The target is a cystatin-B-like protein from lampreys (Petromyzontidae).

Target sequence: MLCGGTHKVQTATADIQKIAEEMKSHAEEKTGKKFTVFEAKTFTTQVVAGTNYFIKVHVGNEEYIHLRVYEPLPHTNQKRSLHSVEHPKQLGDELKYFG

Starting minibinder sequence: PSRLIREALRLLRRMARYVAEGRDRELFRDYDEFIRVMERFLKENGYSEEQVRNVVGTYEYMREAMKTASPEMRNKLLAYAEKIVRMVA

Predicted starting complex, target first:
């Protein structure tokens, strides 16, 4: 299995849930929705002068969203930012990346 | 882990010592070897040419940042280099 510039899809860890929570309010702003459920399920990454995280998040009612989060390198002193959100998604929708 | 990953991690630990000791020449020599080890690992483990270029390019960008970085920032950059190793291993 080859993703163009991403790793294999992995089960979300506590660190990935933390990244998702940091982006929650931004995802609400971009989608116009309020999420009472916000559980990261899976993720993949792409290393490009920092790291892009692609995270599948369960938002309740069998509904999912996909987050694309950019994490800059430490010397930039910049915070993670939410690049984009894909919504609505289903559990079976593939996490996107192609390079 | 693979032999190449073990070598990469060994180089990172030695580099951390060189940062602490102010041994810049040895630090950058090890870092260049670390890049070569990681490039070989990626090529041998099914990463595309683009994926290899992106990872190696990121390590090269971090190398440039380390040239003018404080020891504290050098340690943060080395920790991030290790984070990348764990992402791709």
């Amino acid at each position: 299995m080859l993703c163009g510039g991403t790793h294999k899809v992995q089960t979300a860890t506590a660190d990935i849930q933390k990244i998702a929570e940091e982006m929650k309010s931004h995802a609400e702003e971009k989608t116009g929705k309020k999420f009472t459920v916000f559980e990261a399920k899976t993720f993949t990454t792409q290393v490009v002068a920092g790291t892009n995280y692609f995270i599948k998040v369960h938002v309740g009612n069998e509904e999912y969203i996909h987050l694309r989060v950019y994490e800059p390198l430490p010397h930039t002193n910049q915070k993670r930012s939410l690049h984009s959100v894909e919504h609505p998604k289903q559990l079976g929708d593939e996490l996107k990346y192609f390079g | 882990p693979s032999r190449l990953i073990r070598e990469a991690l060994r180089l990172l630990r030695r580099m951390a010592r060189y940062v602490a000791e102010g041994r810049d020449r040895e630090l950058f020599r090890d870092y260049d070897e670390f890049i070569r080890v990681m490039e070989r690992f990626l090529k041998e483990n099914g990463y595309s040419e683009e994926q290899v270029r992106n990872v190696v390019g990121t390590y090269e960008y971090m190398r440039e940042a380390m040239k003018t970085a404080s020891p504290e920032m050098r340690n943060k950059l080395l920790a991030y280099a290790e984070k990348i190793v764990r992402m791709v291993a």

All structures and effects on binding described here are computed, and none has been tested by experiment.

## Design 1: position 61

If Y to R at position 61 is introduced, the predicted verdict for binding is improvement. In binder helix 3, Y61 lies against target A49, L73 and H75, whereas R61 keeps only A49. Binder M87 gains target T45, but hydrogen bonds to target H7 and Y53 and a contact with P74 disappear. These contacts do not explain the gain. The design becomes the baseline.

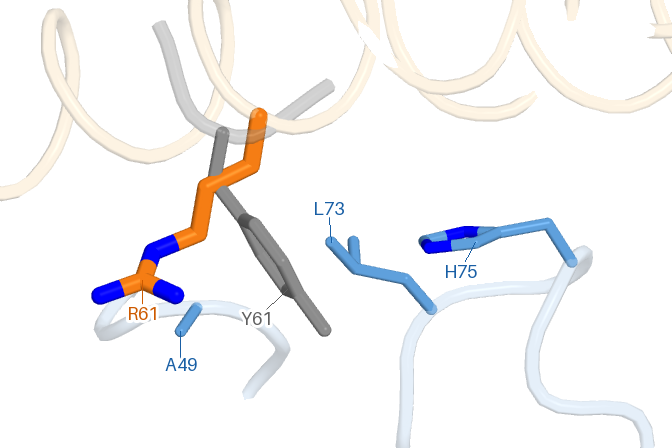
Y to R at position 61 near target A49, L73 and H75, with the old side chain gray, the new one orange and target residues blue. The close-ups each come from a single predicted structure, whose polar contacts are dashed; the description keeps to bonds found in a majority of the models.

## Design 2: positions 76 and 77

When K to R at position 76 and L to D at position 77 are introduced, the modeled complex is much weaker. In helix 4, R76 adds a hydrogen bond to target N77, but D77 largely gives up the leucine's contact with target P74. Binder T58 also loses target L73, and binder Y80 its hydrogen bond to target E71. Neither mutation is kept.

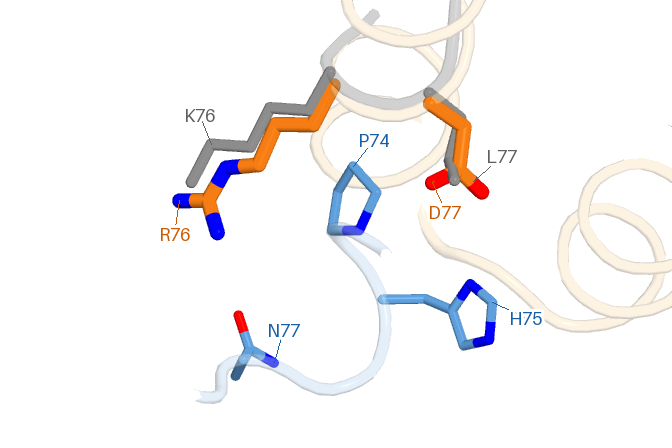
K to R at position 76 and L to D at position 77, with target P74, H75 and N77.

## Design 3: positions 84 and 88

Predicted binding after I to V at position 84 and V to I at position 88 remains comparable. Both helix 4 side chains stay hydrophobic: V84 still meets target V47, and I88 sits more firmly against target H7. Binder Y47 regains its hydrogen bond to H7 while binder Y80 loses its bond to target E71, so the changes may offset each other. The baseline stands.

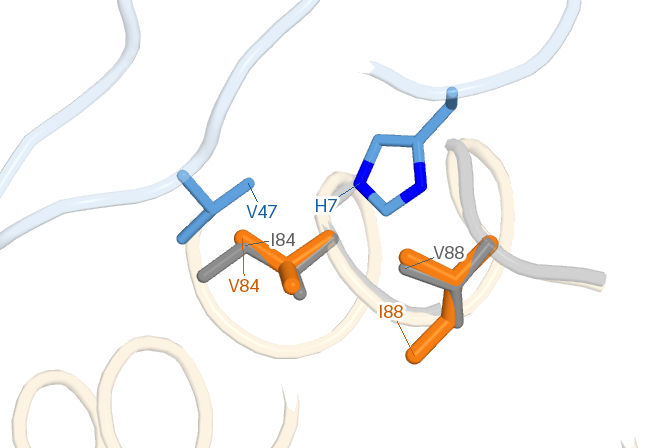
I to V at position 84 and V to I at position 88, with target H7 and V47.

## Design 4: positions 47 and 65

Against the baseline, Y to W at position 47 with A to N at position 65 is predicted to give a far poorer binder. The binder's loop residue 47 keeps target H7 but loses L2. In helix 3, N65 retains the alanine's contact with target H75 and adds a hydrogen bond. Either larger side chain may fit badly, and both are discarded.

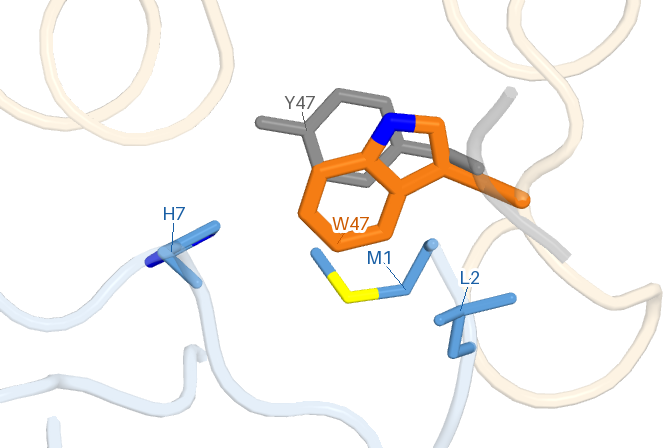
Y to W at position 47, with target M1, L2 and H7.

## Design 5: position 41

With F to H at position 41, the binder likely ranks alongside the baseline. Neither side chain at this helix 2 position touches the target consistently, which may explain the neutral result. F41 is retained.

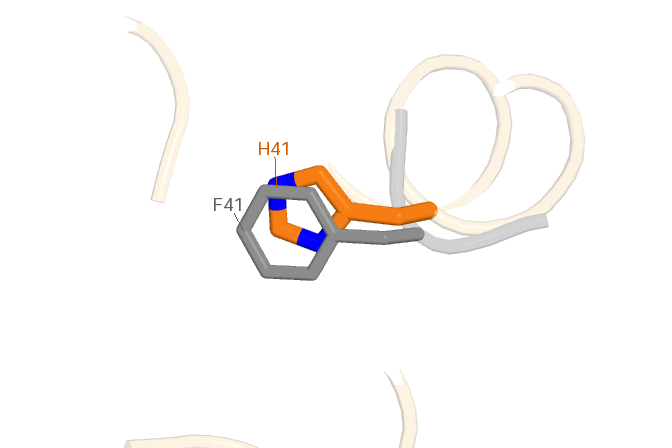
F to H at position 41, with no target residue close enough to be drawn.

## Design 6: positions 45 and 65

In this binder, N to H at position 45 with A to V at position 65 reduces predicted binding. Loop position 45 has no lasting target contact before or after. V65 still meets target H75, but the T58 contact with target L73 and the Y80 hydrogen bond to target E71 are lost. Crowding by valine is plausible, although the pair does not isolate it. The baseline is unchanged.

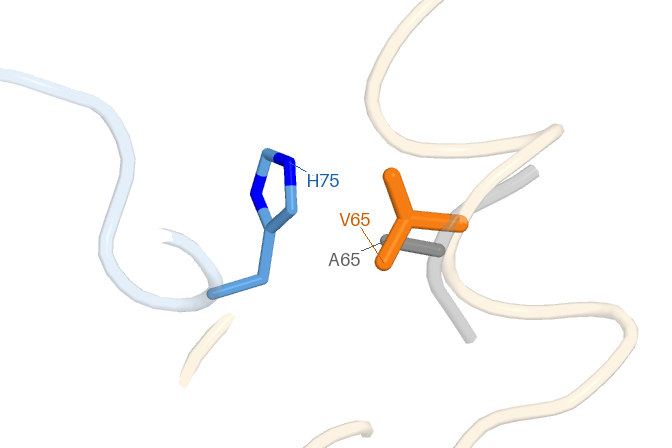
A to V at position 65, with target H75.

## Design 7: positions 54 and 80

If N to S at position 54 and Y to R at position 80 are introduced, binding is expected to be impaired. In helix 3, S54 trades packing against target V48 for a hydrogen bond to the target V47 backbone. In helix 4, the arginine keeps target L73 and P74, forms a salt bridge with E71 and bonds to the P72 backbone, but lacks the tyrosine's hydrogen bond to T51. The new polar contacts apparently do not compensate for what is removed. Both mutations are dropped.

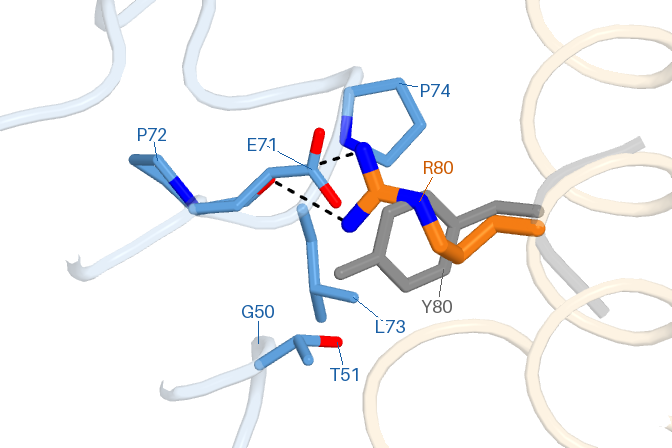
Y to R at position 80, with target G50, T51, E71, P72, L73 and P74.

## Design 8: position 77

When L to D at position 77 is introduced alone, the modeled complex is weaker. Leucine covers the nonpolar ring of target P74, while the short, charged aspartate only grazes P74 and H75. Lost hydrophobic packing probably accounts for this result and for part of the decline in design 2. L77 stays.

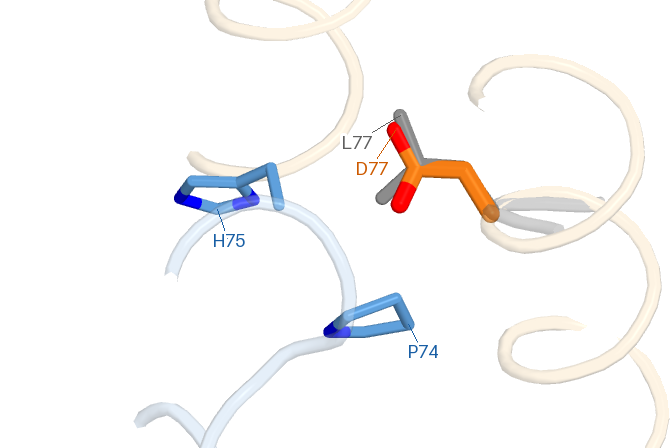
L to D at position 77, with target P74 and H75.

## Design 9: positions 51 and 89

Predicted binding deteriorates after Q to L at position 51 and A to S at position 89. In helix 3, Q51 brushes target L2 through T6, whereas L51 brushes only G5. The binder's terminal residue makes no stable contact in either form. Leucine may suit the exposed backbone of this glycine-rich stretch poorly, but such faint contacts leave the cause uncertain. Neither mutation is adopted.

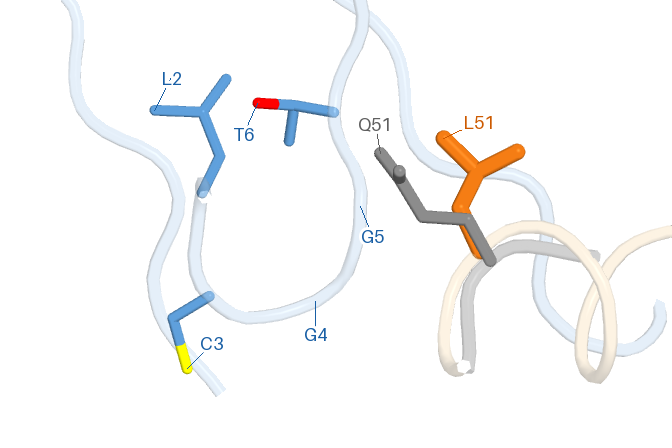
Q to L at position 51, with target L2, C3, G4, G5 and T6.

## Design 10: positions 62 and 88

Against the baseline, M to W at position 62 with V to E at position 88 is predicted to give a much poorer binder. In the baseline, M62 of helix 3 rests on target L73, and V88 lightly touches target H7. The mutant cannot be placed reliably on the target, so its contacts are unknown. Either the bulky ring or the new charge could be responsible. The baseline holds.

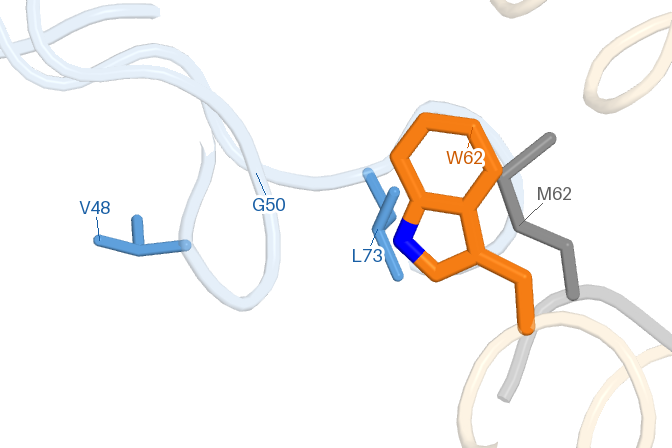
M to W at position 62, with target V48, G50 and L73.

## Design 11: positions 47 and 51

With Y to H at position 47 and Q to E at position 51, the binder likely ranks level with the baseline. H47 does not sustain the tyrosine's contacts with target L2 and H7, while E51 settles against target T6. This edge of the interface appears tolerant of some rearrangement. The pair is not carried forward.

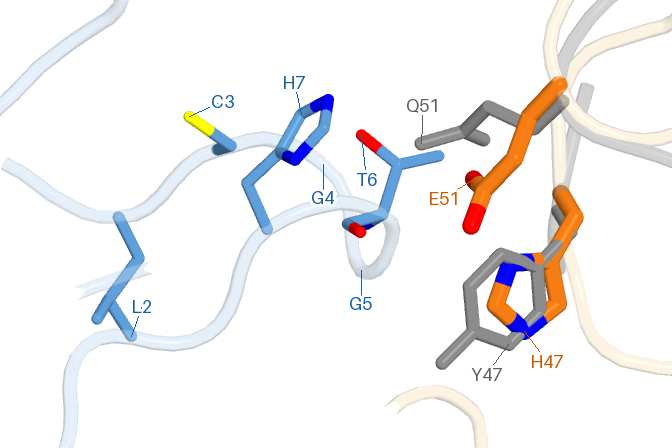
Y to H at position 47 and Q to E at position 51, with target L2 through H7.

## Design 12: position 65

In this binder, A to T at position 65 sharply reduces predicted binding. Threonine still touches target H75, but binder T58 loses target L73 and binder Y80 loses its hydrogen bond to target E71. This single mutation suggests that there is little room beside H75, and that a larger side chain disturbs the neighboring interface. A65 is retained.

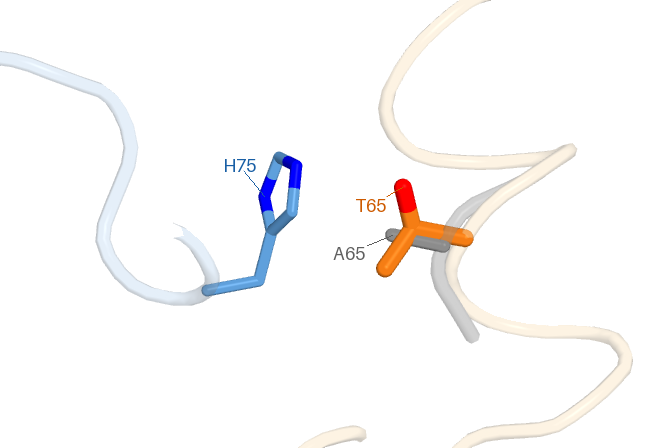
A to T at position 65, with target H75.

## Design 13: positions 51 and 87

If Q to E at position 51 and M to I at position 87 are introduced, the predicted verdict is essentially no change. E51 lies against target G5. In helix 4, I87 exchanges the methionine's contacts with target T45 and T51 for one with V47, perhaps an even trade in nonpolar packing. The baseline stays.

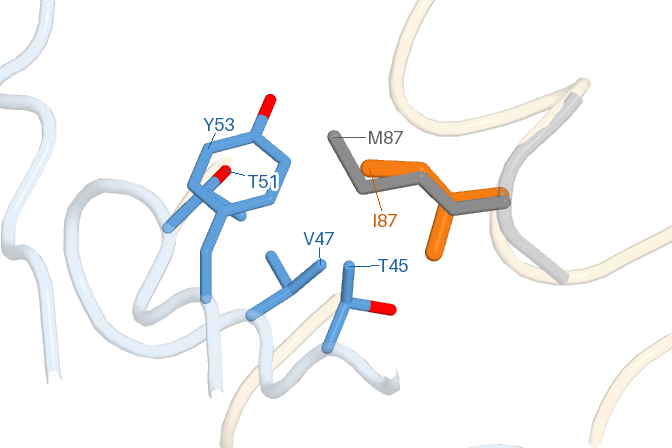
M to I at position 87, with target T45, V47, T51 and Y53.

## Design 14: positions 54 and 65

When N to D at position 54 and A to E at position 65 are introduced, the computed complex is weaker. D54 keeps target V48 and E65 keeps target H75, but binder T58 again loses target L73. The result fits a size limit at position 65, although a charge beside nonpolar V48 may also contribute. Neither mutation is kept.

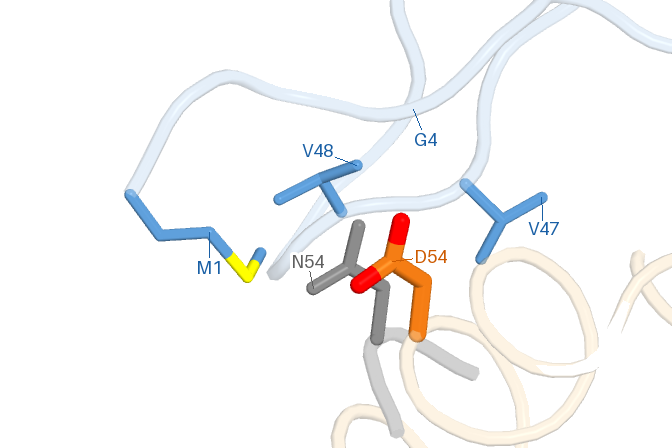
N to D at position 54, with target M1, G4, V47 and V48.

## Design 15: positions 61 and 76

Predicted binding improves after R to I at position 61 and K to R at position 76. I61 keeps target A49 and adds L73, a hydrophobic match for both. R76 packs against target P74, which the lysine scarcely reaches. Either could supply the gain. Because the original tyrosine also touches L73, that contact alone cannot explain the preferences at position 61. Both mutations enter the baseline.

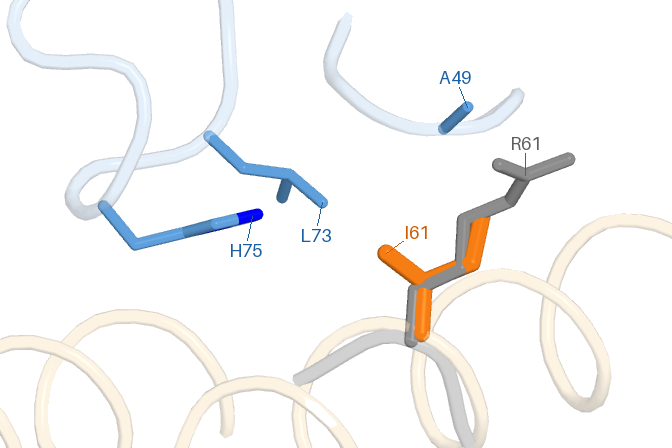
R to I at position 61, with target A49, L73 and H75.

## Design 16: positions 47 and 87

Against the baseline, Y to H at position 47 with M to F at position 87 is predicted to give a better binder. H47 keeps the contact with target H7 and adds a hydrogen bond. F87 retains target T45 and T51, extends to aromatic F43 and Y53, and bonds through its backbone to Q10. Binder Q51 and V88 also settle against H7, and binder K83 regains its hydrogen bond to target Y53. Broader coverage of the target's strands is a plausible cause, but neither mutation is isolated. Both are kept.

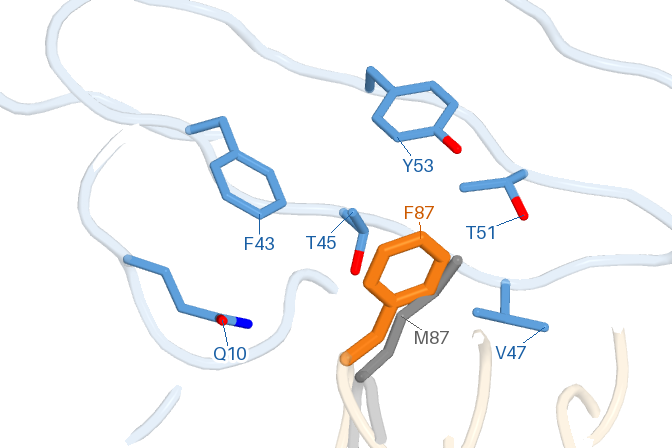
M to F at position 87, with target Q10, F43, T45, V47, T51 and Y53.

## The resulting binder

Design 16 is the best overall, with a confidently modeled interface and far better predicted binding than the start. It carries H47, I61, R76 and F87.

Final sequence: PSRLIREALRLLRRMARYVAEGRDRELFRDYDEFIRVMERFLKENGHSEEQVRNVVGTYEIMREAMKTASPEMRNRLLAYAEKIVRFVA

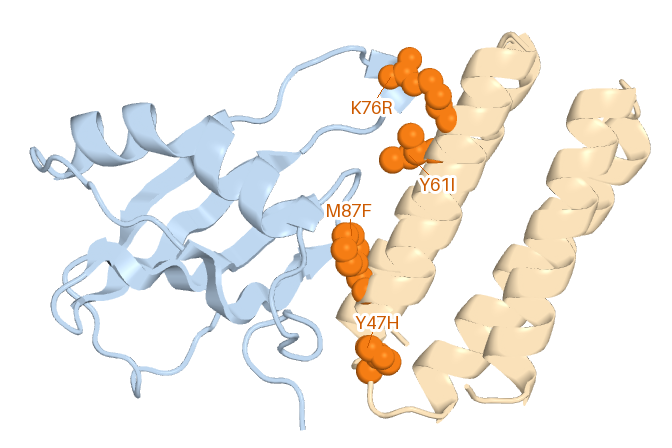
The final complex, with the target pale blue, the binder pale orange and side chains that differ from the start as orange spheres.

## What the predictions favor

The predictions favor a largely nonpolar face on binder helices 3 and 4. Binder N54, V55, T58, I61 and I84 cover target V47 to A49, while T58, I61, M62, M73, R76 and L77 surround target L73 to H75. The clearest preferences, from single mutations, are for a small alanine at binder position 65 and a hydrophobic residue at 77.

Polar groups complement this packing. Binder Y80 hydrogen-bonds to target T51 and E71, and binder K83 pairs with target E71 and Y53. Paired mutations support an aromatic residue at binder position 87 against target F43 and Y53, and a hydrogen-bonding ring at 47 beside target H7.

The models disfavor enlarging binder position 65 or placing aspartate at 77. Less certainly, they disfavor tryptophan at 62, glutamate at 88, leucine at 51 and arginine at 80, each tried only with another mutation. Added hydrogen bonds or salt bridges do not by themselves ensure better predicted binding.